# Stepwise swaps in a nanobody against ICEBs1 excisionase

The target was the bacterial ICEBs1 excisionase: MKGIFMNAKDVQDFLDVSRTTAYQIINDMNQDLLKLGYRVQRGKVNREYFMEKYCYKPTNAKEV

The starting nanobody, numbered sequentially along its chain, was: EVQLVESGGGLVQPGRSLTLSCAASGFAFSDYPMTWYRQAPGKQRELVAFISGDFIFYADSVKGRFTISRDNAKNSIYLQMNSLRPEDTALYYCAAIKFEEDDDDSPVRYWGQGTQVTVSS

Backbone model:
Amino acid sequence: MKGIFMNAKDVQDFLDVSRTTAYQIINDMNQDLLKLGYRVQRGKVNREYFMEKYCYKPTNAKEV
Amino acid sequence: EVQLVESGGGLVQPGRSLTLSCAASGFAFSDYPMTWYRQAPGKQRELVAFISGDFIFYADSVKGRFTISRDNAKNSIYLQMNSLRPEDTALYYCAAIKFEEDDDDSPVRYWGQGTQVTVSS
């Protein structure tokens, strides 16, 4: 089971970005999350929020 | 099949503007988050701009100069690049990232071939 938070390395691996860019992304998303009332931790970002913004979850169209 | 086709690159002088386009096909475009990346010779690939619904992110190096936008009717995203500098010279790619339905361990990235932007006197 994956943790509730992604760290900078997780973001780097996911988006193929530098460490500096990963921290910029984390910081920007955490500002949004604070506005929404979510709990934040320095240097980490809520995994579900990150996935919602950066990923499309596929439908089963591929299997047809 | 998912296809991404970039266009609009070229040779421009410093201080000028250029608009890149990325046309997408083979998926429900309005649902996909989309990204612009760039890679200069001898450098690592860099995320430039990202758009997903109303959420937009810019790398610090381009904030205030570049604007990402989306036109769902044309299945396209755009990158308006103003006040171009020699350091913006790079091959620019658009990308989409898709996961298997119930697993985020094996992301599938869809890339275009890229469009070259060269900023030189």
């Amino acid at each position: 089971m994956k943790g509730i938070f992604m760290n900078a390395k997780d973001v780097q691996d996911f988006l193929d970005v530098s460490r500096t860019t990963a921290y910029q992304i984390i910081n920007d998303m955490n500002q949004d999350l604070l506005k929404l009332g979510y709990r934040v931790q320095r240097g980490k970002v809520n995994r579900e929020y990150f996935m919602e913004k950066y990923c499309y979850k596929p439908t089963n169209a591929k299997e047809v | 099949e998912v296809q991404l086709v970039e266009s609009g690159g070229g040779l421009v002088q410093p201080g000028r503007s250029l608009t890149l386009s990325c046309a997408a096909s083979g998926f429900a475009f309005s649902d996909y988050p989309m990204t612009w990346y760039r890679q200069a010779p001898g450098k690592q690939r860099e995320l430039v701009a990202f758009i997903s619904g109303d959420f937009i992110f810019y790398a610090d190096s381009v904030k205030g100069r570049f604007t990402i936008s989306r036109d769902n009717a044309k299945n396209s995203i755009y990158l308006q690049m103003n006040s171009l500098r020699p350091e913006d010279t790079a091959l620019y790619y658009c990308a989409a990232i898709k996961f298997e339905e119930d697993d985020d361990d094996s992301p599938v990235r869809y890339w275009g071939q890229g469009t070259q932007v060269t900023v030189s006197s």

All structures and binding effects described here were computed predictions, not experimental measurements.

## Step 1: P33F

P33, in the binder's CDR1, was swapped for phenylalanine. Its contacts were unknown, since the starting design could not be placed reliably on the target. The swap was of interest because it improved predicted binding, and the variant became the parent, the design on which further swaps were made. F33 lay against target F14, L15, F50 and C55, suggesting that its ring anchored the binder in a hydrophobic patch.

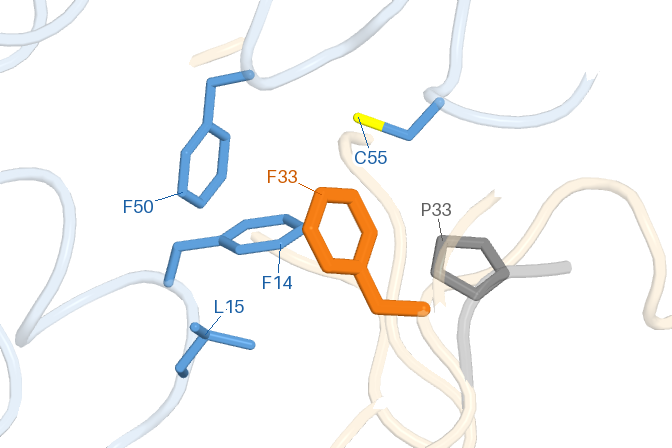
P33F near target F14, L15, F50 and C55, with the old binder laid onto the new pose (old side chain gray, new one orange, target residues blue). Dashes in these pictures mark polar contacts in a single prediction; some don't hold up in repeat predictions, and the text doesn't count them.

## Step 2: A28T + S52A

Binder A28 in CDR1 had no persistent target contact, while S52 in CDR2 grazed target Y54 and C55. Against the target, A28T + S52A made for a better predicted binder, and both swaps were carried forward. T28 also lacked a persistent contact, and A52 grazed only Y54. The contacts did not explain the gain, and neither swap could be credited alone.

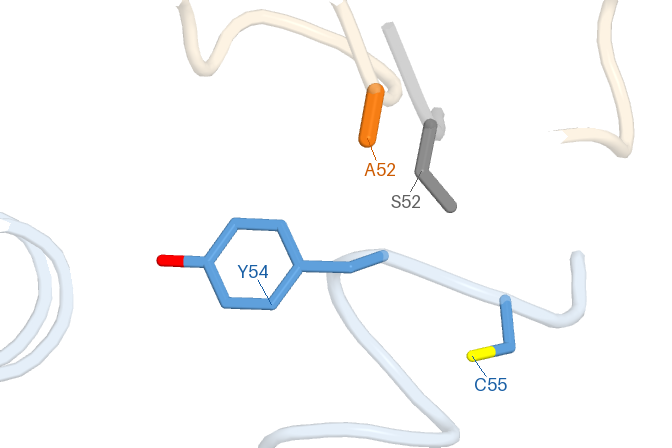
S52A beside target Y54 and C55.

## Step 3: I97L

Binder I97 in CDR3, which rested on target F14 and L15, became leucine. The prediction: a far worse binder, and the parent was retained. L97 kept L15 but lost F14. Elsewhere, binder F33 lost target M29 and binder A52 settled against target Y54. Since the two side chains are similar in size and hydrophobicity, the fit probably depended on isoleucine's branching close to the backbone.

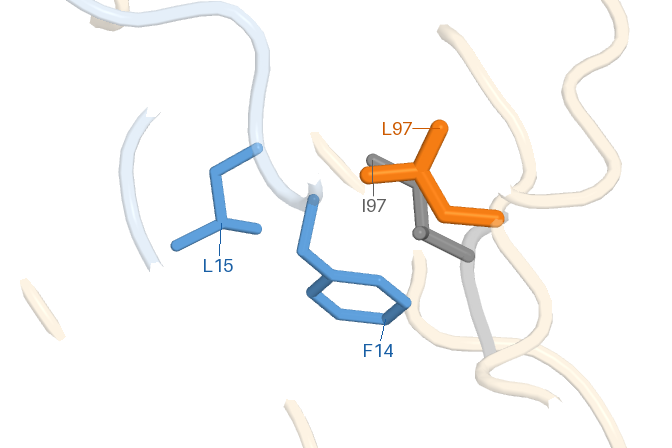
I97L beside target F14 and L15.

## Step 4: D31W

Binder D31 in CDR1 only brushed target C55. Its swap to tryptophan merited attention because it improved modelled binding, and it entered the parent. W31 lay against target Y56. A large aromatic side chain plausibly extended the nonpolar interface in a way that a short, charged one could not.

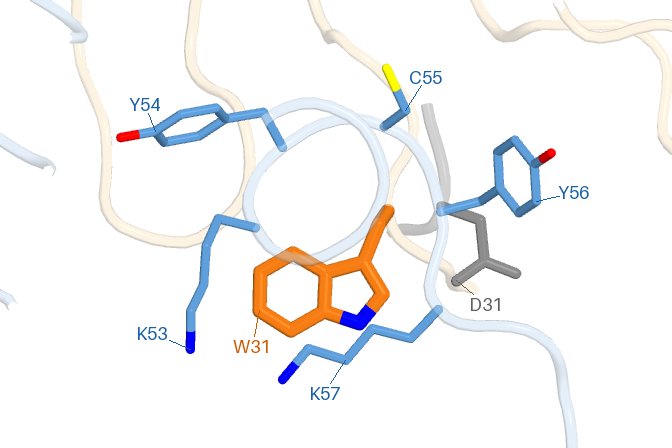
D31W with target K53, Y54, C55, Y56 and K57.

## Step 5: F33L + E100L

Binder F33 by now contacted target F14, L15, M29, F50, Y54 and C55, whereas binder E100 in CDR3 had no lasting partner. Against the target, swapping both for leucine made for a far worse predicted binder, which was discarded. L33 lost M29 and Y54, L100 found no partner, and binder D104 lost target M51. Poorer filling of the hydrophobic patch was a likely cause, although this step did not separate the swaps.

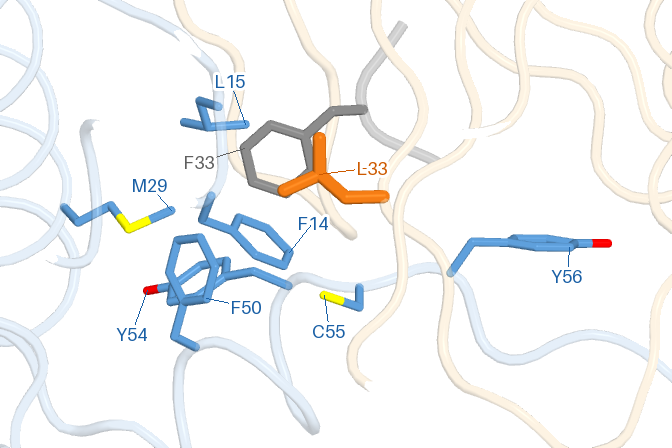
F33L among target F14, L15, M29, F50, Y54, C55 and Y56.

## Step 6: F55M

Binder F55 in CDR2 lay across target D28, M29, D32 and Y54. The computed result of F55M: a worse binder, leaving the parent unchanged. M55 kept these contacts except D32. Binder F50 also lost target M29, although binder I97 gained contact with target L15. A flexible chain probably covered this helical surface less well than a broad, rigid ring.

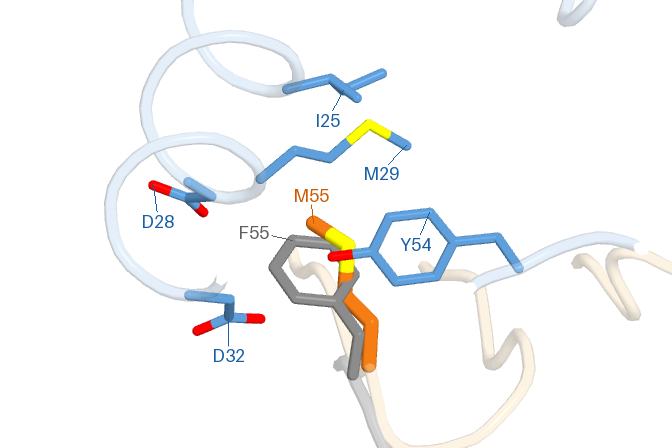
F55M with target I25, D28, M29, D32 and Y54.

## Step 7: F99V

Binder F99 in CDR3 nestled against target F14, F50, M51 and C55. F99V was of note because it impaired predicted binding, and it was not kept. V99 no longer reached target F50. Binder D104 and D105 lost target M51 and K2, respectively, while binder W31 picked up M51. Valine was presumably too short to replace the ring in this hydrophobic cluster.

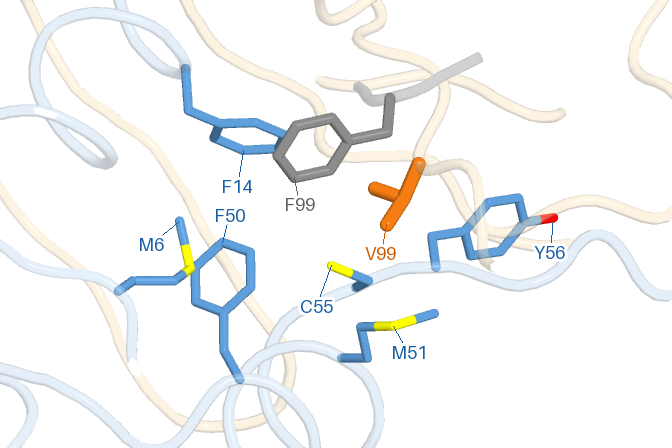
F99V with target M6, F14, F50, M51, C55 and Y56.

## Step 8: F33D + K98A

Binder F33 occupied the patch around target F14, L15 and F50, and binder K98 in CDR3 made only glancing contact with F14. Against the target, F33D + K98A made for a far worse modelled binder, and the parent stood. The variant had no dependable binding geometry. Burying a carboxylate among nonpolar residues would be costly, but a contribution from K98A could not be excluded.

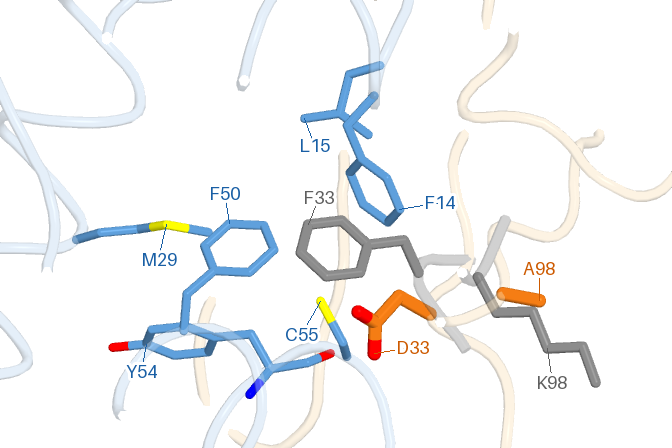
F33D + K98A, with the variant laid onto the parent's pose, near target F14, L15, M29, F50, Y54 and C55.

## Step 9: P107L

Binder P107 in CDR3, which leaned on target F14, became leucine. The prediction: essentially no change in binding, so proline stayed. L107 also contacted F14, and binder D105 gained a salt bridge to target K2 without evident benefit. The F14 contact apparently did not require proline's particular shape.

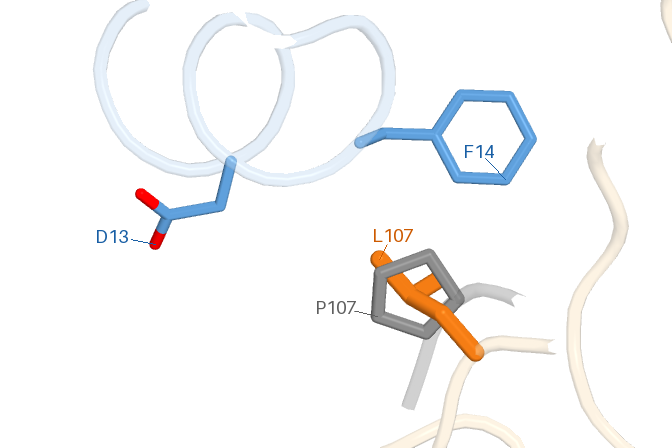
P107L beside target D13 and F14.

## Step 10: F33W + F55I

Binder F33 sat in the hydrophobic patch, and binder F55 covered target D28, M29, D32 and Y54. F33W + F55I was of interest because it greatly impaired predicted binding, and both swaps were dropped. The variant could not be positioned with confidence. Tryptophan may have been too bulky for the patch, or isoleucine too small to replace a ring, but the two effects could not be told apart.

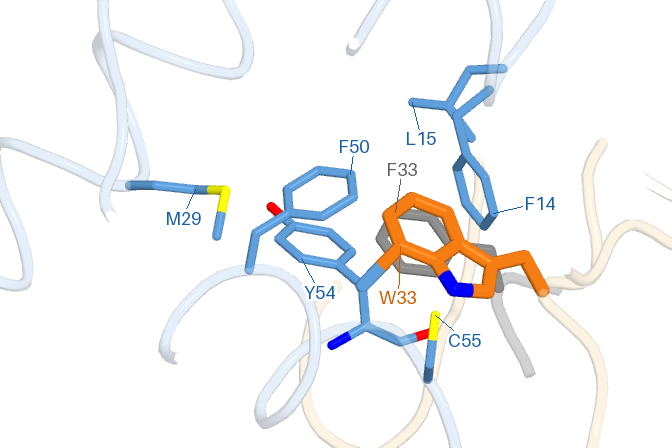
F33W among target F14, L15, M29, F50, Y54 and C55.

## Step 11: F33L

Binder F33, in contact with target F14, L15, M29, F50, Y54 and C55, was swapped for leucine on its own. Against the target, this made for a far worse predicted binder, and phenylalanine was retained. L33 held only target F14, L15 and F50. Binder F57, D104 and D105 lost target D28, M51 and K2, respectively, and a new backbone hydrogen bond between binder G53 and target Y54 did not compensate. F33L alone thus sufficed for a loss like that in step 5, suggesting that the site needed the ring's reach and shape as well as hydrophobicity.

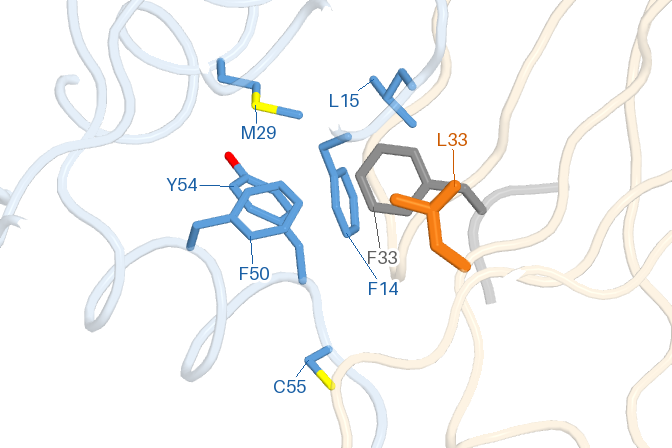
F33L with target F14, L15, M29, F50, Y54 and C55.

## Step 12: D104L

Binder D104 in CDR3 touched target K2 and M51 and formed a salt bridge with K2. The modelled result of D104L: a worse binder, which was set aside. L104 kept only M51. Losing the charge pair with the lysine probably cost more than a nonpolar neighbour for the methionine returned.

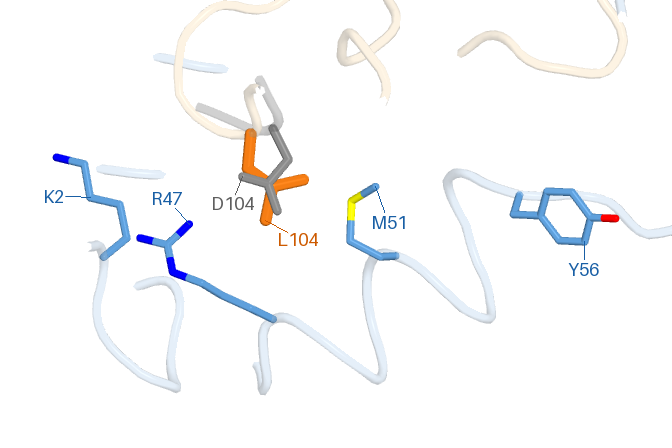
D104L with target K2, R47, M51 and Y56.

## Step 13: F50N + R109F

The binder's F50, in CDR2, rested on target L15, I25 and M29, and its R109, in CDR3, hydrogen-bonded to the backbone of target D13 and F14. Against the target, F50N + R109F made for a far worse computed binder, and neither swap was kept. No reliable arrangement of the complex emerged. One swap removed a hydrophobic ring and the other a hydrogen-bond donor, so either or both could have been responsible.

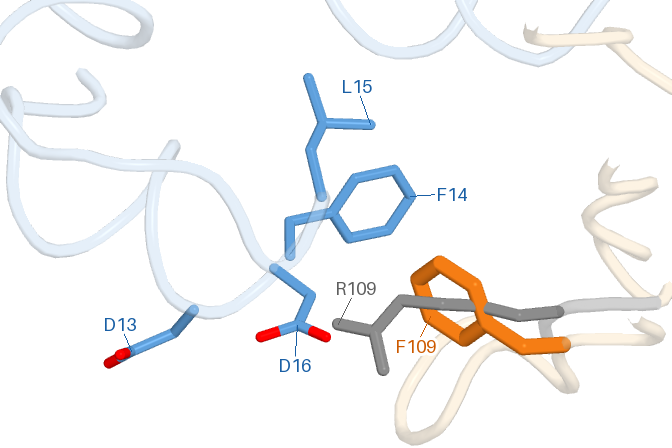
R109F beside target D13, F14, L15 and D16.

## Step 14: F29V + E100Y

Neither binder F29 in CDR1 nor binder E100 in CDR3 touched the target consistently. The prediction for F29V + E100Y: a better binder, which became the parent. V29 and Y100 likewise made no consistent contact. Binder I97 gained contact with target L15, and binder D104 lost target M51. These shifts did not clearly explain the gain, though either swap might have acted indirectly through loop shape.

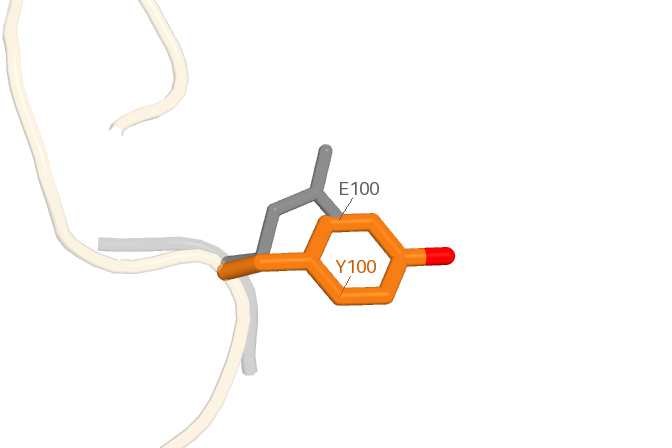
E100Y, with no target residue close enough to be drawn.

## Step 15: F50Y + D103L

Binder F50 contacted target L15, I25 and M29, and binder D103 in CDR3 formed a salt bridge with target K2. F50Y + D103L merited attention because it greatly impaired modelled binding, and the parent was retained. Y50 lost M29, and L103 had no stable partner. Binder F55 also gave up target D28 and M29 and gained L36. A hydroxyl in a nonpolar site and a missing charge pair were both plausible causes, but neither was tested alone.

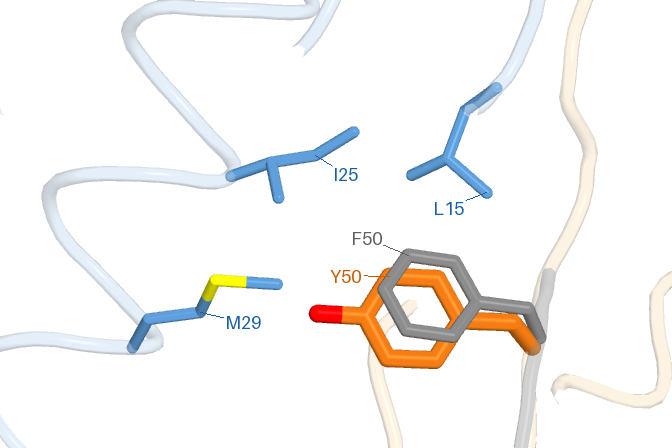
F50Y beside target L15, I25 and M29.

## Step 16: F55T

Binder F55, spanning target D28, M29, D32 and Y54, became threonine. Against the target, the swap made for a far worse predicted binder and was discarded. The variant had no well-defined placement. Together with the milder loss for methionine, this suggested that the position needed a large nonpolar surface, which a small, polar side chain could not supply.

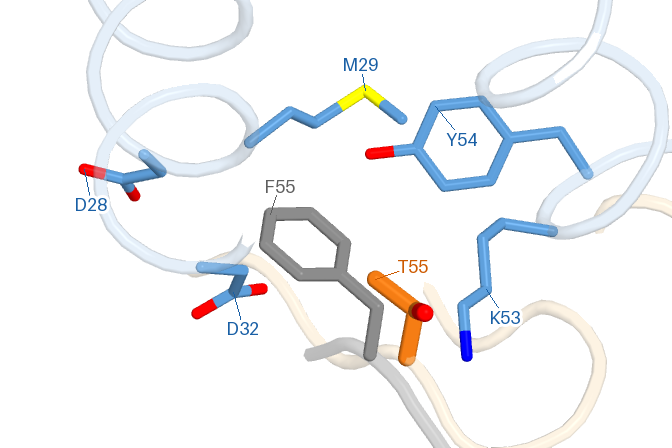
F55T with target D28, M29, D32, K53 and Y54.

## Step 17: P107F

Binder P107, still resting on target F14, became phenylalanine. The computed result: about the same binding, and the parent stood. F107 contacted target D13 and F14, and binder D102 gained a backbone hydrogen bond to target K2. However, binder D105 approached the like-charged target D10, and binder W31 lost target E63. These changes may have offset one another, or, as leucine also suggested, the position was simply tolerant.

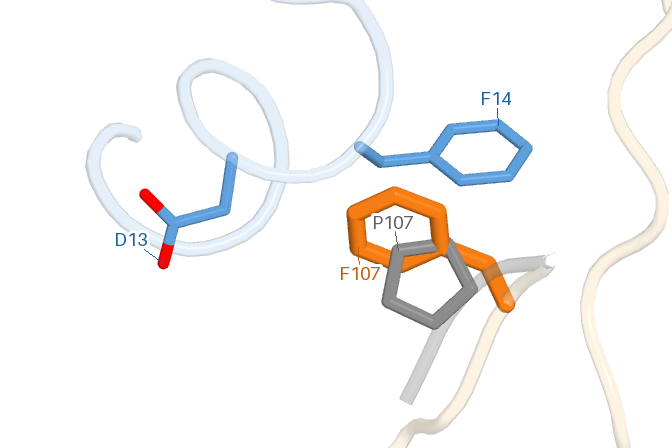
P107F beside target D13 and F14.

## The design with A28T + F29V + D31W + P33F + S52A + E100Y

The best design overall was the parent established in step 14: EVQLVESGGGLVQPGRSLTLSCAASGFTVSWYFMTWYRQAPGKQRELVAFIAGDFIFYADSVKGRFTISRDNAKNSIYLQMNSLRPEDTALYYCAAIKFYEDDDDSPVRYWGQGTQVTVSS

It was predicted to bind far better than the starting nanobody, although its interface was modelled with only moderate confidence.

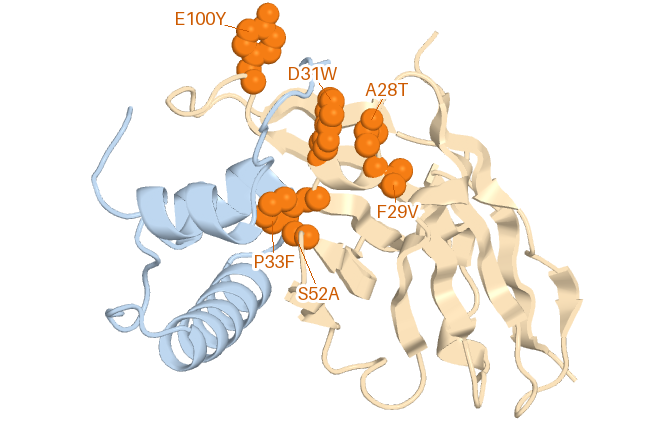
The whole final complex, with the target pale blue, the binder pale orange and side chains that differ from the start as orange spheres.

The predictions favored a cluster of binder phenylalanines on the target's hydrophobic face. In the final model, F33 met target F14, L15, M29, F50 and Y54. Binder F55 covered target D28, M29, D32 and Y54, and binder F99 met target M6, F14, F50 and M51. Single swaps supported the ring at all three positions, as well as isoleucine at 97, against target F14 and L15, and tryptophan at 31, against target Y56, A61 and E63. Binder F50, on target L15, I25 and M29, also appeared important, but was changed only in paired swaps.

Around this core, the predictions favored acidic CDR3 residues near target K2. The evidence was direct for binder D104 and came from a paired swap for D103, which held the salt bridge in the final model. Binder R109, also changed only in a pair, hydrogen-bonded to the target backbone at D13 and F14. Several modelled contacts went untested: hydrogen bonds from binder Y37 and D60 to the target's L15 backbone and Q24, a salt bridge from binder R45 to target D16, and packing of binder L47 against target V17 and of binder F57 against target T21, Q24, I25 and D28.

Binder position 107 accepted larger nonpolar residues without predicted gain, and the paired swaps at 28 and 52 and at 29 and 100 helped for unclear reasons. The predictions argued against shrinking the core rings or making them polar, removing the charges facing target K2, and assuming that a swap as conservative as I97L would preserve the fit.